# Mutating a helical minibinder against the MsrB active-site face

The most distinctive residue of this site is a cysteine. It lies on a strand of the target, with a histidine and a tryptophan close by and arginines further out. The target is bacterial peptide methionine sulfoxide reductase MsrB, an enzyme that reduces oxidised methionine. The binder is a 78-residue helical minibinder.

Target sequence: MQPSDSTTSATTPASTVPADADWRSKLTPEQYRVAREGGTERAFTGAYWNNKATGMYHCVCCGSPLFSSASKFDSGTGWPSFWQGVSDGAITTHTDRTHGMERTEIRCATCDAHLGHVFNDGPNPTGLRYCVNSASLQFAEG

Starting binder sequence: SEEDEAHLREGERLMRDKKAIEAQAAAILEKAAALSEENSQEVSNEIADLQYYFLSTLAQFRNFLRSLIESLRERARQ

In silico complex, binder last:
């Protein structure tokens, strides 16, 4: 028995929406665990906690721009930290009440990738500290 | 003052977060006492979460102290 339209799905990629299985094949296991499953990378092990280069940090999943190096600062925490996102709509926030604490989770607005958390103890001008996993980011110098 | 009350509330919140972190650390240490090759990745992931909680809370506490010290400096200048 032969499928009557075995070539149909292969010729219509624009109608195929990526699923979690697609992300798993595109991301390393650590990137997937952090960006899709909400995990946390080990402090001081990520690619960008001490990156001083000028450029743009994009979502590792969908490539959307999220943070500019112009907003990056040293927080002393072992994760890359920013005092604002690249634009007002780039990042969404969600209440996180786990472990008897209340924190504000941040996610990519385009693909819902977990980024980390935002805190009110950051520097001027915003007073915010976006504490982000390097595993959720991909840096483009320039 | 309102500033003094805000500092007290923040300090109390940080102390509650410290207790939660201590409880999480104790749970990880208990699990690690039975550490095996099979559960080492799960323990590693829990350590990463604990580091995030702990270092984030330390950053908040550091900035709380900075705010309090600056408030005292402002009073001394007046």
């Amino acid at each position: 028995m032969q499928p009557s339209d075995s070539t149909t799905s292969a010729t219509t990629p624009a109608s195929t929406v990526p699923a979690d299985a697609d992300w798993r094949s595109k991301l390393t296991p650590e990137q997937y665990r952090v960006a899709r499953e909400g995990g946390t990378e080990r402090a001081f092990t990520g690619a960008y906690w001490n990156n001083k280069a000028t450029g743009m940090y994009h979502c590792v999943c969908c490539g959307s721009p999220l943070f500019s190096s112009a907003s990056k600062f040293d927080s002393g925490t072992g994760w890359p930290s920013f005092w604002q996102g690249v634009s007002d709509g780039a990042i969404t926030t969600h209440t996180d009440r786990t472990h008897g604490m209340e924190r504000t989770e941040i996610r990519c607005a385009t693909c819902d990738a977990h980024l980390g958390h935002v805190f009110n103890d950051g520097p001027n001008p915003t007073g915010l500290r976006y504490c982000v996993n390097s595993a959720s980011l991909q840096f483009a110098e320039g | 003052s309102e500033e003094d009350e805000a500092h007290l509330r923040e300090g109390e919140r940080l102390m509650r977060d410290k207790k939660a972190i201590e409880a999480q650390a104790a749970a990880i240490l208990e699990k690690a006492a039975a550490l095996s090759e099979e559960n080492s990745q799960e323990v590693s992931n829990e350590i990463a979460d604990l580091q995030y909680y702990f270092l984030s809370t330390l950053a908040q506490f550091r900035n709380f102290l900075r705010s309090l010290i600056e408030s005292l400096r402002e009073r001394a200048r007046q």

The cysteine is Cys131 of the target, and its neighbours are His117 and Trp79. In the starting model, Tyr52 on the binder's second helix covered all three and hydrogen-bonded to His117. Around it, the binder's Leu55 packed against Thr77 and Trp79, Tyr53 lay over His99, Met101 and Arg103, and Ser44, Asn45, Ile47 and Ala48 lined up along Arg33 and Arg42. The first helix added lighter contacts near Met101.

Structures and outcomes alike were computed, not measured, so every effect below is a likely but unverified prediction. Each mutant was compared with the template, meaning the best design at that point.

## Asn45Tyr with Ile47Ala

Both mutations sat on the binder's second helix, facing target arginines. Asn45 packed against Arg33, and Ile47 against Arg42. There is reason to expect that the pair makes binding to the target weaker, and the starting design stayed the template. Tyr45 still covered Arg33, but Ala47 lost Arg42, probably because its side chain is so small. Further along the helix, the binder's Arg62 and Asn63 also lost hydrogen bonds to the target's backbone. The two mutations were not separated.

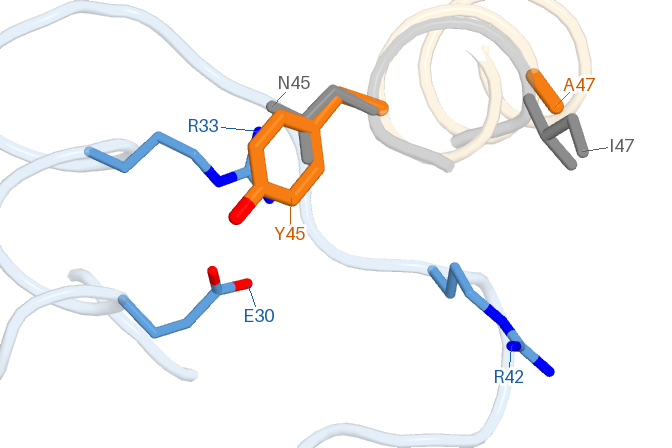
Close-up of Asn45Tyr and Ile47Ala with the target's Glu30, Arg33 and Arg42; the old side chains are gray, the new ones orange and the target's residues blue. These views use one predicted model apiece and draw its polar contacts as dashes; the text goes by what most predictions agree on, which may be fewer bonds.

## Leu55Phe

Leu55, in the middle of helix 2, packed against the target's Thr77 and Trp79. This mutation exchanged one hydrophobic side chain for a larger, aromatic one. Scoring Leu55Phe suggests much poorer binding to the target, so the template was unchanged. The model could not place this mutant reliably, so its contacts cannot be read. The added bulk may simply not have fitted.

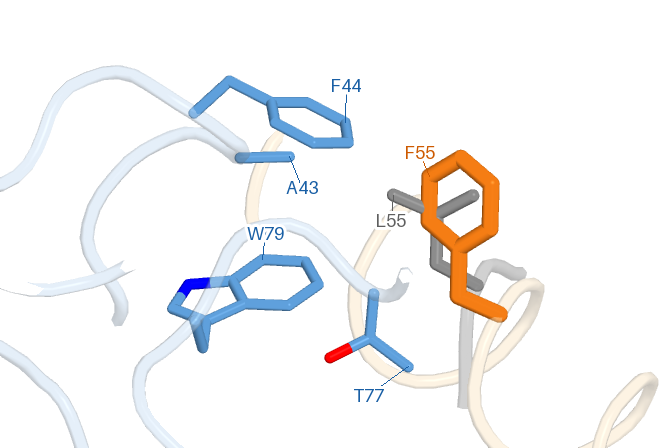
Close-up of Leu55Phe with the target's Ala43, Phe44, Thr77 and Trp79.

## Gln24Ile

Gln24, on the binder's first helix, made only a slight contact with the target's His99. Isoleucine replaced its polar side chain with a greasy one. By prediction, Gln24Ile leaves the hold of the binder on the target looser than the template's, and it was not carried forward. Ile24 had no lasting contact with the target. A likely reason is that a polar side chain suits the neighbourhood of a histidine better.

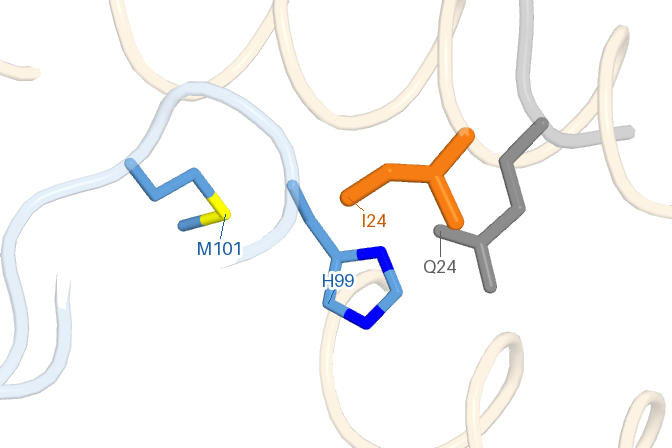
Close-up of Gln24Ile with the target's His99 and Met101.

## Ala48Thr with Asp49Asn

These neighbours on helix 2 faced the target loop that runs through Thr40 and Arg42. Ala48 packed against Arg42, while Asp49 hydrogen-bonded to Thr40. There is reason to expect that the double mutation makes binding to the target much weaker, and the template held. No trustworthy placement came out of the model, so no new contacts can be described. Losing the negative charge of Asp49 close to Arg42 may have hurt, but the mutant does not show which change mattered.

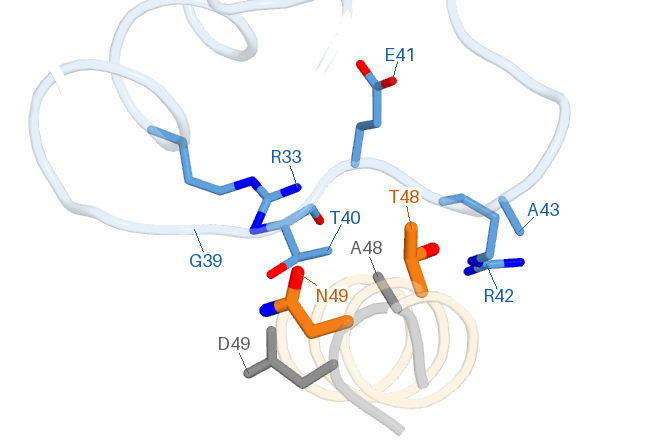
Close-up of Ala48Thr and Asp49Asn, the mutant laid onto the earlier design's pose, with the target's Arg33, Gly39, Thr40, Glu41, Arg42 and Ala43.

## Leu55Asp

This mutant returned to Leu55 and its contacts with Thr77 and Trp79, now with a shorter, charged side chain. Scoring Leu55Asp suggests poorer binding to the target, and the template remained in place. Asp55 still touched both residues, yet the binder's Gln51 lost its hydrogen bond to the backbone of Ala43. Probably a charge was a poor partner for the face of a tryptophan.

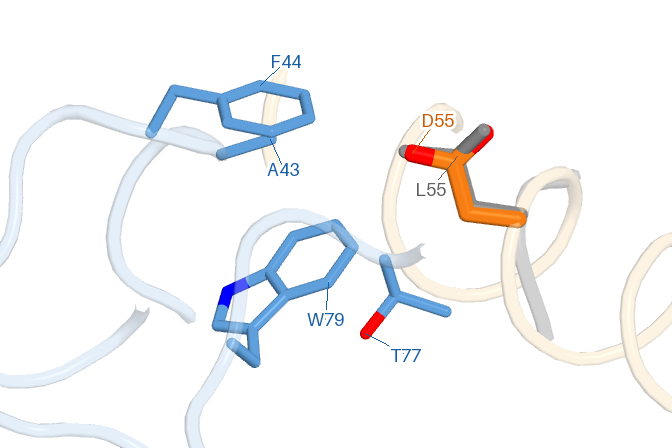
Close-up of Leu55Asp with the target's Ala43, Phe44, Thr77 and Trp79.

## Ala20Arg with Asn45Ile

Ala20, on helix 1, only grazed the target's His99 and Met101. Asn45, on helix 2, packed against Arg33. One mutation added a long positive side chain, the other a hydrophobic one. Predicted binding leaves the double mutant's hold on the target looser than the template's, so neither change was kept. Arg20 did gain a hydrogen bond to the backbone of Gly100, and Ile45 still covered Arg33. The contacts do not explain the loss, nor can it be assigned to either mutation.

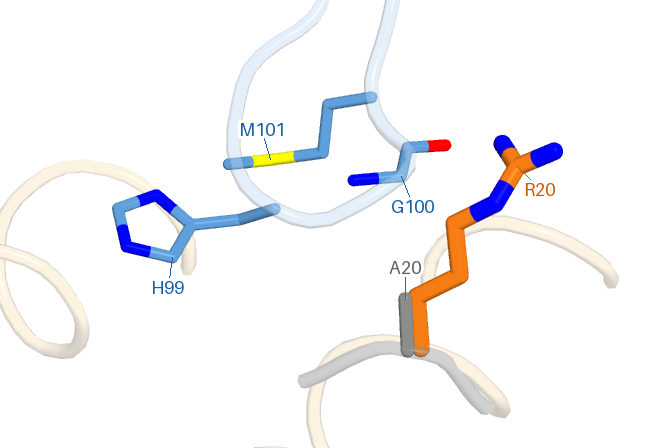
Close-up of Ala20Arg with the target's His99, Gly100 and Met101.

## Ala20Trp

Here Ala20 was changed alone, from a small side chain grazing His99 and Met101 to the largest one available. There is reason to expect that Ala20Trp makes binding to the target weaker, and the template stood. Trp20 packed against both residues and hydrogen-bonded to the backbone of His99, so the contacts looked richer, not poorer. They do not account for the result, although the cost of fitting so large a side chain is a possibility.

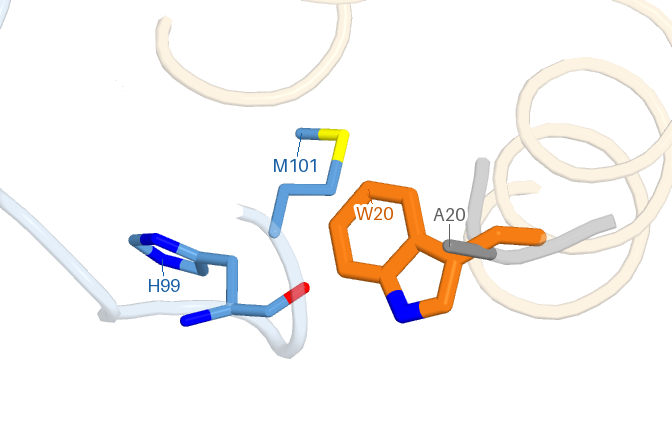
Close-up of Ala20Trp with the target's His99 and Met101.

## Tyr53Ile

Tyr53, next to the central Tyr52 on helix 2, packed against the target's His99, Met101 and Arg103. The mutation removed an aromatic ring and its hydroxyl, leaving a compact aliphatic side chain. Scoring Tyr53Ile suggests far better binding to the target, and this mutant became the new template. Ile53 kept Met101 and Arg103 but gave up His99. A smaller, wholly nonpolar side chain probably suited Met101 better.

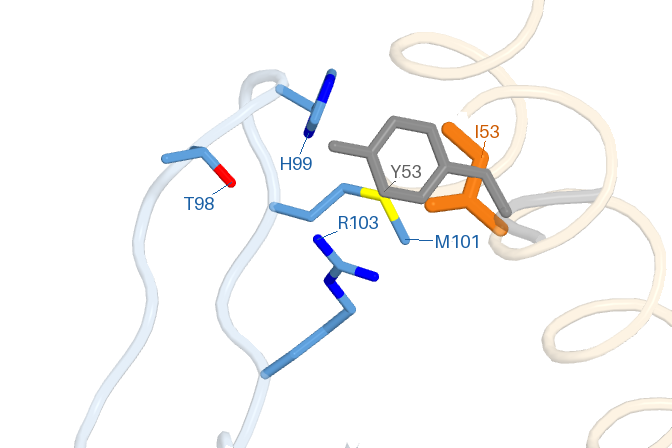
Close-up of Tyr53Ile with the target's Thr98, His99, Met101 and Arg103.

## Asn45Asp with Ser56Asn

Asn45 packed against the target's Arg33. Ser56, about three turns further along helix 2, packed against Phe119 and hydrogen-bonded to Arg129 through its own backbone. By prediction, the two mutations leave the hold of the binder on the target tighter than the template's, and both were carried forward. Asp45 formed a salt bridge with Arg33, as opposite charges would favor. Asn56 touched Cys131 as well as Phe119 and hydrogen-bonded to Arg129. The binder's Gln60 also gained Phe119, while Gln51 lost Trp79 and Leu55 lost Thr77. The gain belongs to the pair.

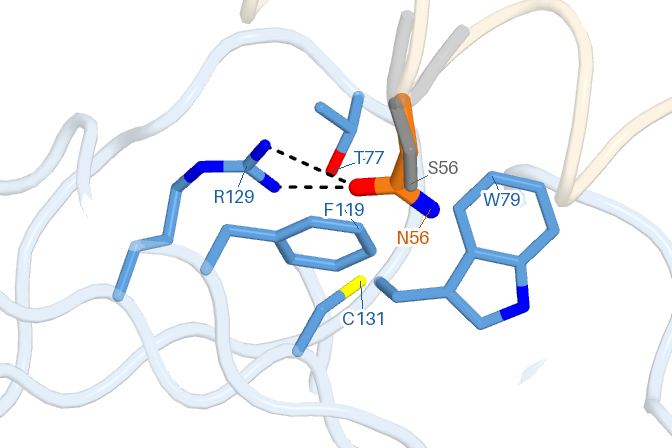
Close-up of Ser56Asn with the target's Thr77, Trp79, Phe119, Arg129 and Cys131.

## Asn56Met with Gln60Arg

In the new template, Asn56 touched Phe119 and Cys131 and hydrogen-bonded to Arg129. Gln60, one turn on, packed against Phe119 and used its backbone to hydrogen-bond to Asp121. There is reason to expect that this pair makes binding to the target much weaker, and the template was retained. Met56 and Arg60 both kept Phe119, but the other contacts of Asn56 and Gln60 disappeared. The binder's Asn63 gained a hydrogen bond to Asp121, and Asp45 no longer packed against Arg33. Methionine's inability to replace asparagine's hydrogen bond is a plausible part of the cause, though Gln60Arg may share it.

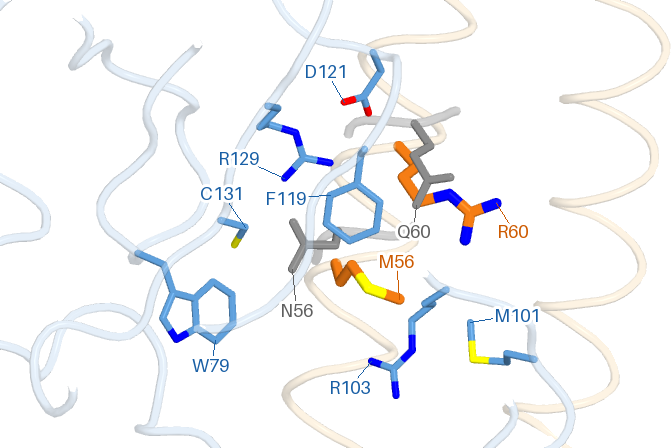
Close-up of Asn56Met and Gln60Arg with the target's Trp79, Met101, Arg103, Phe119, Asp121, Arg129 and Cys131.

## Gln60Glu with Asn63Gly

Gln60 still packed against Phe119 and hydrogen-bonded to Asp121 through its backbone. Asn63 packed against Asp121. One mutation added a negative charge, and the other removed a side chain altogether. Scoring the pair suggests better binding to the target, and it became the template. Glu60 kept Phe119 without the hydrogen bond to Asp121, which Gly63 now only brushed. Fewer contacts accompanied a better prediction, so the contacts do not explain the gain, and the two mutations cannot be ranked.

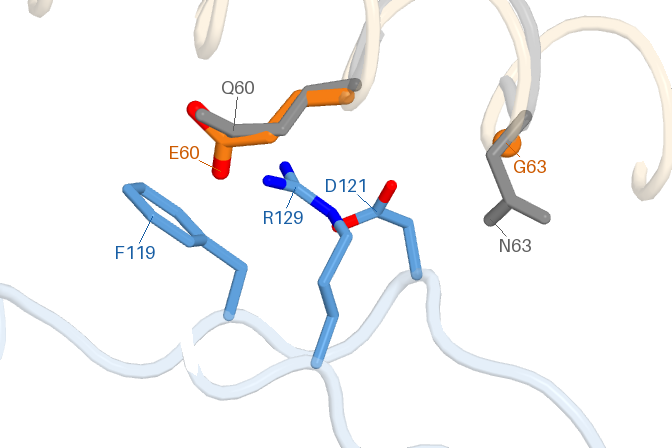
Close-up of Gln60Glu and Asn63Gly with the target's Phe119, Asp121 and Arg129.

## Ala48Tyr with Leu50Arg

Ala48 packed against the target's Arg42, whereas Leu50 had no steady contact with the target. The mutant placed a large aromatic side chain at the first position and a positive charge at the second. By prediction, the pair leaves the hold of the binder on the target much looser than the template's, and it was dropped. Tyr48 stayed on Arg42, Arg50 only skimmed His99, and the binder's Asp49 gained a hydrogen bond to His99. In exchange, Asp17 lost Met101, Gln24 lost His99 and Ser44 lost its hydrogen bond to Arg42. A charge in place of leucine may have disturbed the binder itself, but the pairing leaves this open.

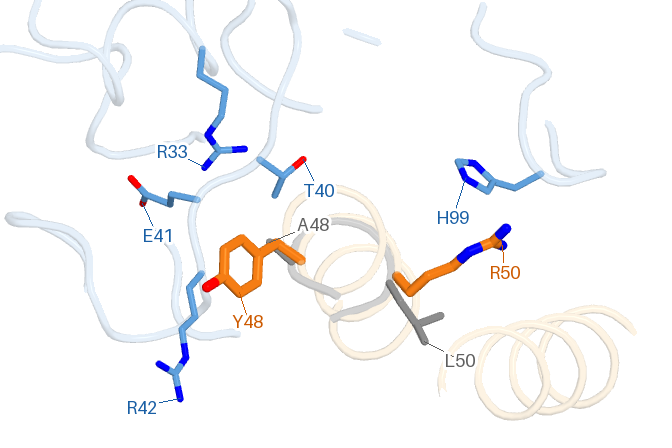
Close-up of Ala48Tyr and Leu50Arg with the target's Arg33, Thr40, Glu41, Arg42 and His99.

## Ala26Lys with Leu50Arg

Leu50Arg appeared again, now with Ala26Lys on helix 1. Neither original residue had a steady contact with the target. There is reason to expect that the pair makes binding to the target much weaker, and the template was unchanged. Neither new side chain found a lasting contact. Gln51 regained Trp79, but Gln24 lost His99 and Ile53 lost Arg103. Two added positive charges, away from any target partner, may have upset the packing of the binder.

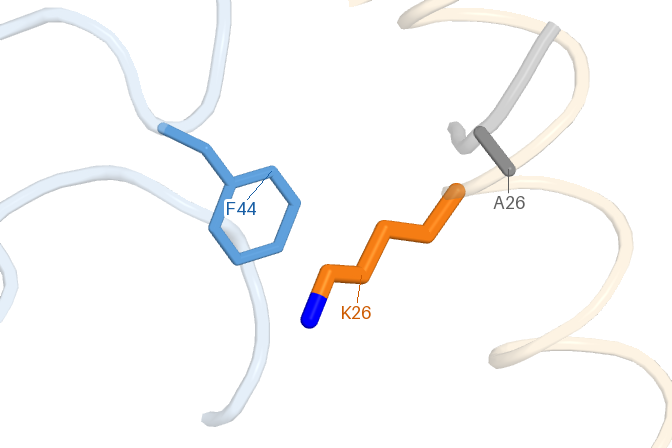
Close-up of Ala26Lys, the old binder laid onto the new pose, with the target's Phe44.

## Ala33Val with Ala48Tyr

Ala33, on helix 1, had no steady contact with the target; Ala48 again packed against Arg42. Scoring this pair suggests much poorer binding to the target, so it was not adopted. Tyr48 reached Thr40 as well as Arg42, while Ser44 lost its hydrogen bond to Arg42 and Tyr52 lost the one to His117. These shifts do not settle the cause. Valine's extra bulk within the binder is one possibility.

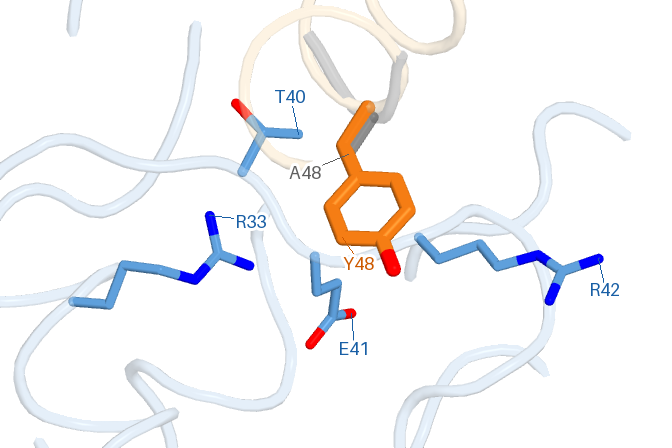
Close-up of Ala48Tyr with the target's Arg33, Thr40, Glu41 and Arg42.

## Ala34Asp with Ala48Tyr

Ala48Tyr was now paired with Ala34Asp, a helix 1 position without steady target contact. By prediction, the two mutations leave the hold of the binder on the target about as it was, and the template was kept. Tyr48 packed against Arg42 and Asp34 touched nothing steadily. The hydrogen bonds from Ser44 to Arg42 and from Tyr52 to His117 were lost here too, so those losses alone do not explain the previous mutant's large drop.

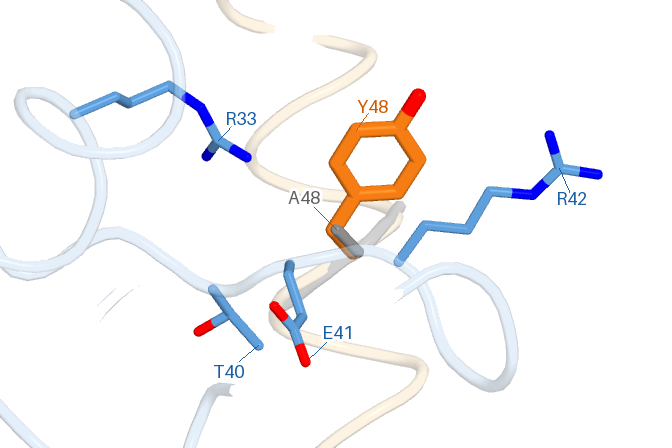
Close-up of Ala48Tyr with the target's Arg33, Thr40, Glu41 and Arg42.

## Leu29Met with Ala34Asp

Both positions lay on helix 1, and neither had a steady contact with the target. There is reason to expect that this pair makes binding to the target neither stronger nor weaker, and the template stood. Met29 and Asp34 made no steady contact either, which fits so small an effect.

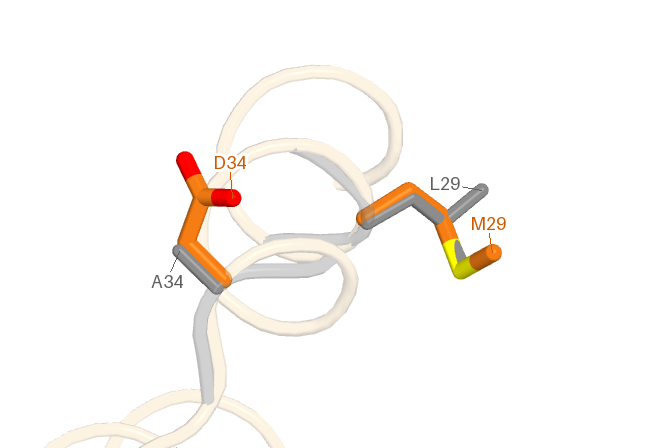
Close-up of Leu29Met and Ala34Asp, with no target residue close enough to be drawn.

## The final design

The best design overall was the mutant that added Gln60Glu and Asn63Gly to Tyr53Ile, Asn45Asp and Ser56Asn. Its predicted binding was far better than that of the starting design.

Final binder sequence: SEEDEAHLREGERLMRDKKAIEAQAAAILEKAAALSEENSQEVSDEIADLQYIFLNTLAEFRGFLRSLIESLRERARQ

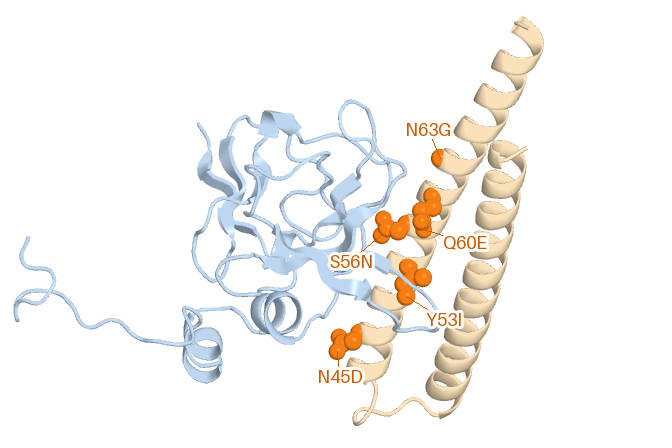
The whole final complex, with the target pale blue, the binder pale orange and the side chains that differ from the start shown as orange spheres.

## What this target wants from a binder

The predictions favor a second helix that carries most of the interface. At its center, Tyr52 covers Thr40, Trp79, His117 and Cys131; it was never mutated, so its importance is inferred from its contacts alone. Beside it, position 53 wants a compact aliphatic side chain against Met101 and Arg103. That is the clearest lesson, since Tyr53Ile was tested alone. Position 55 wants leucine against Trp79: both the larger phenylalanine and the charged aspartate were predicted to be worse.

Toward Arg33, an acidic residue at position 45 looks favorable, and toward Phe119, Cys131 and Arg129, so does asparagine at position 56. The two arrived together, so their shares are unknown. Glutamate at 60 and glycine at 63 also came as a pair, for reasons the contacts do not reveal.

On the first helix, the predictions favor keeping glutamine at position 24, near His99, and a small residue at position 20, where tryptophan was worse despite its added contacts. Position 48 tolerated tyrosine in one pairing, with no gain. Arginine at position 50 is best avoided, because both mutants carrying it fell sharply, though never on its own. More contacts did not reliably mean better predicted binding. What this site seems to reward is side chains matched to it in size and charge.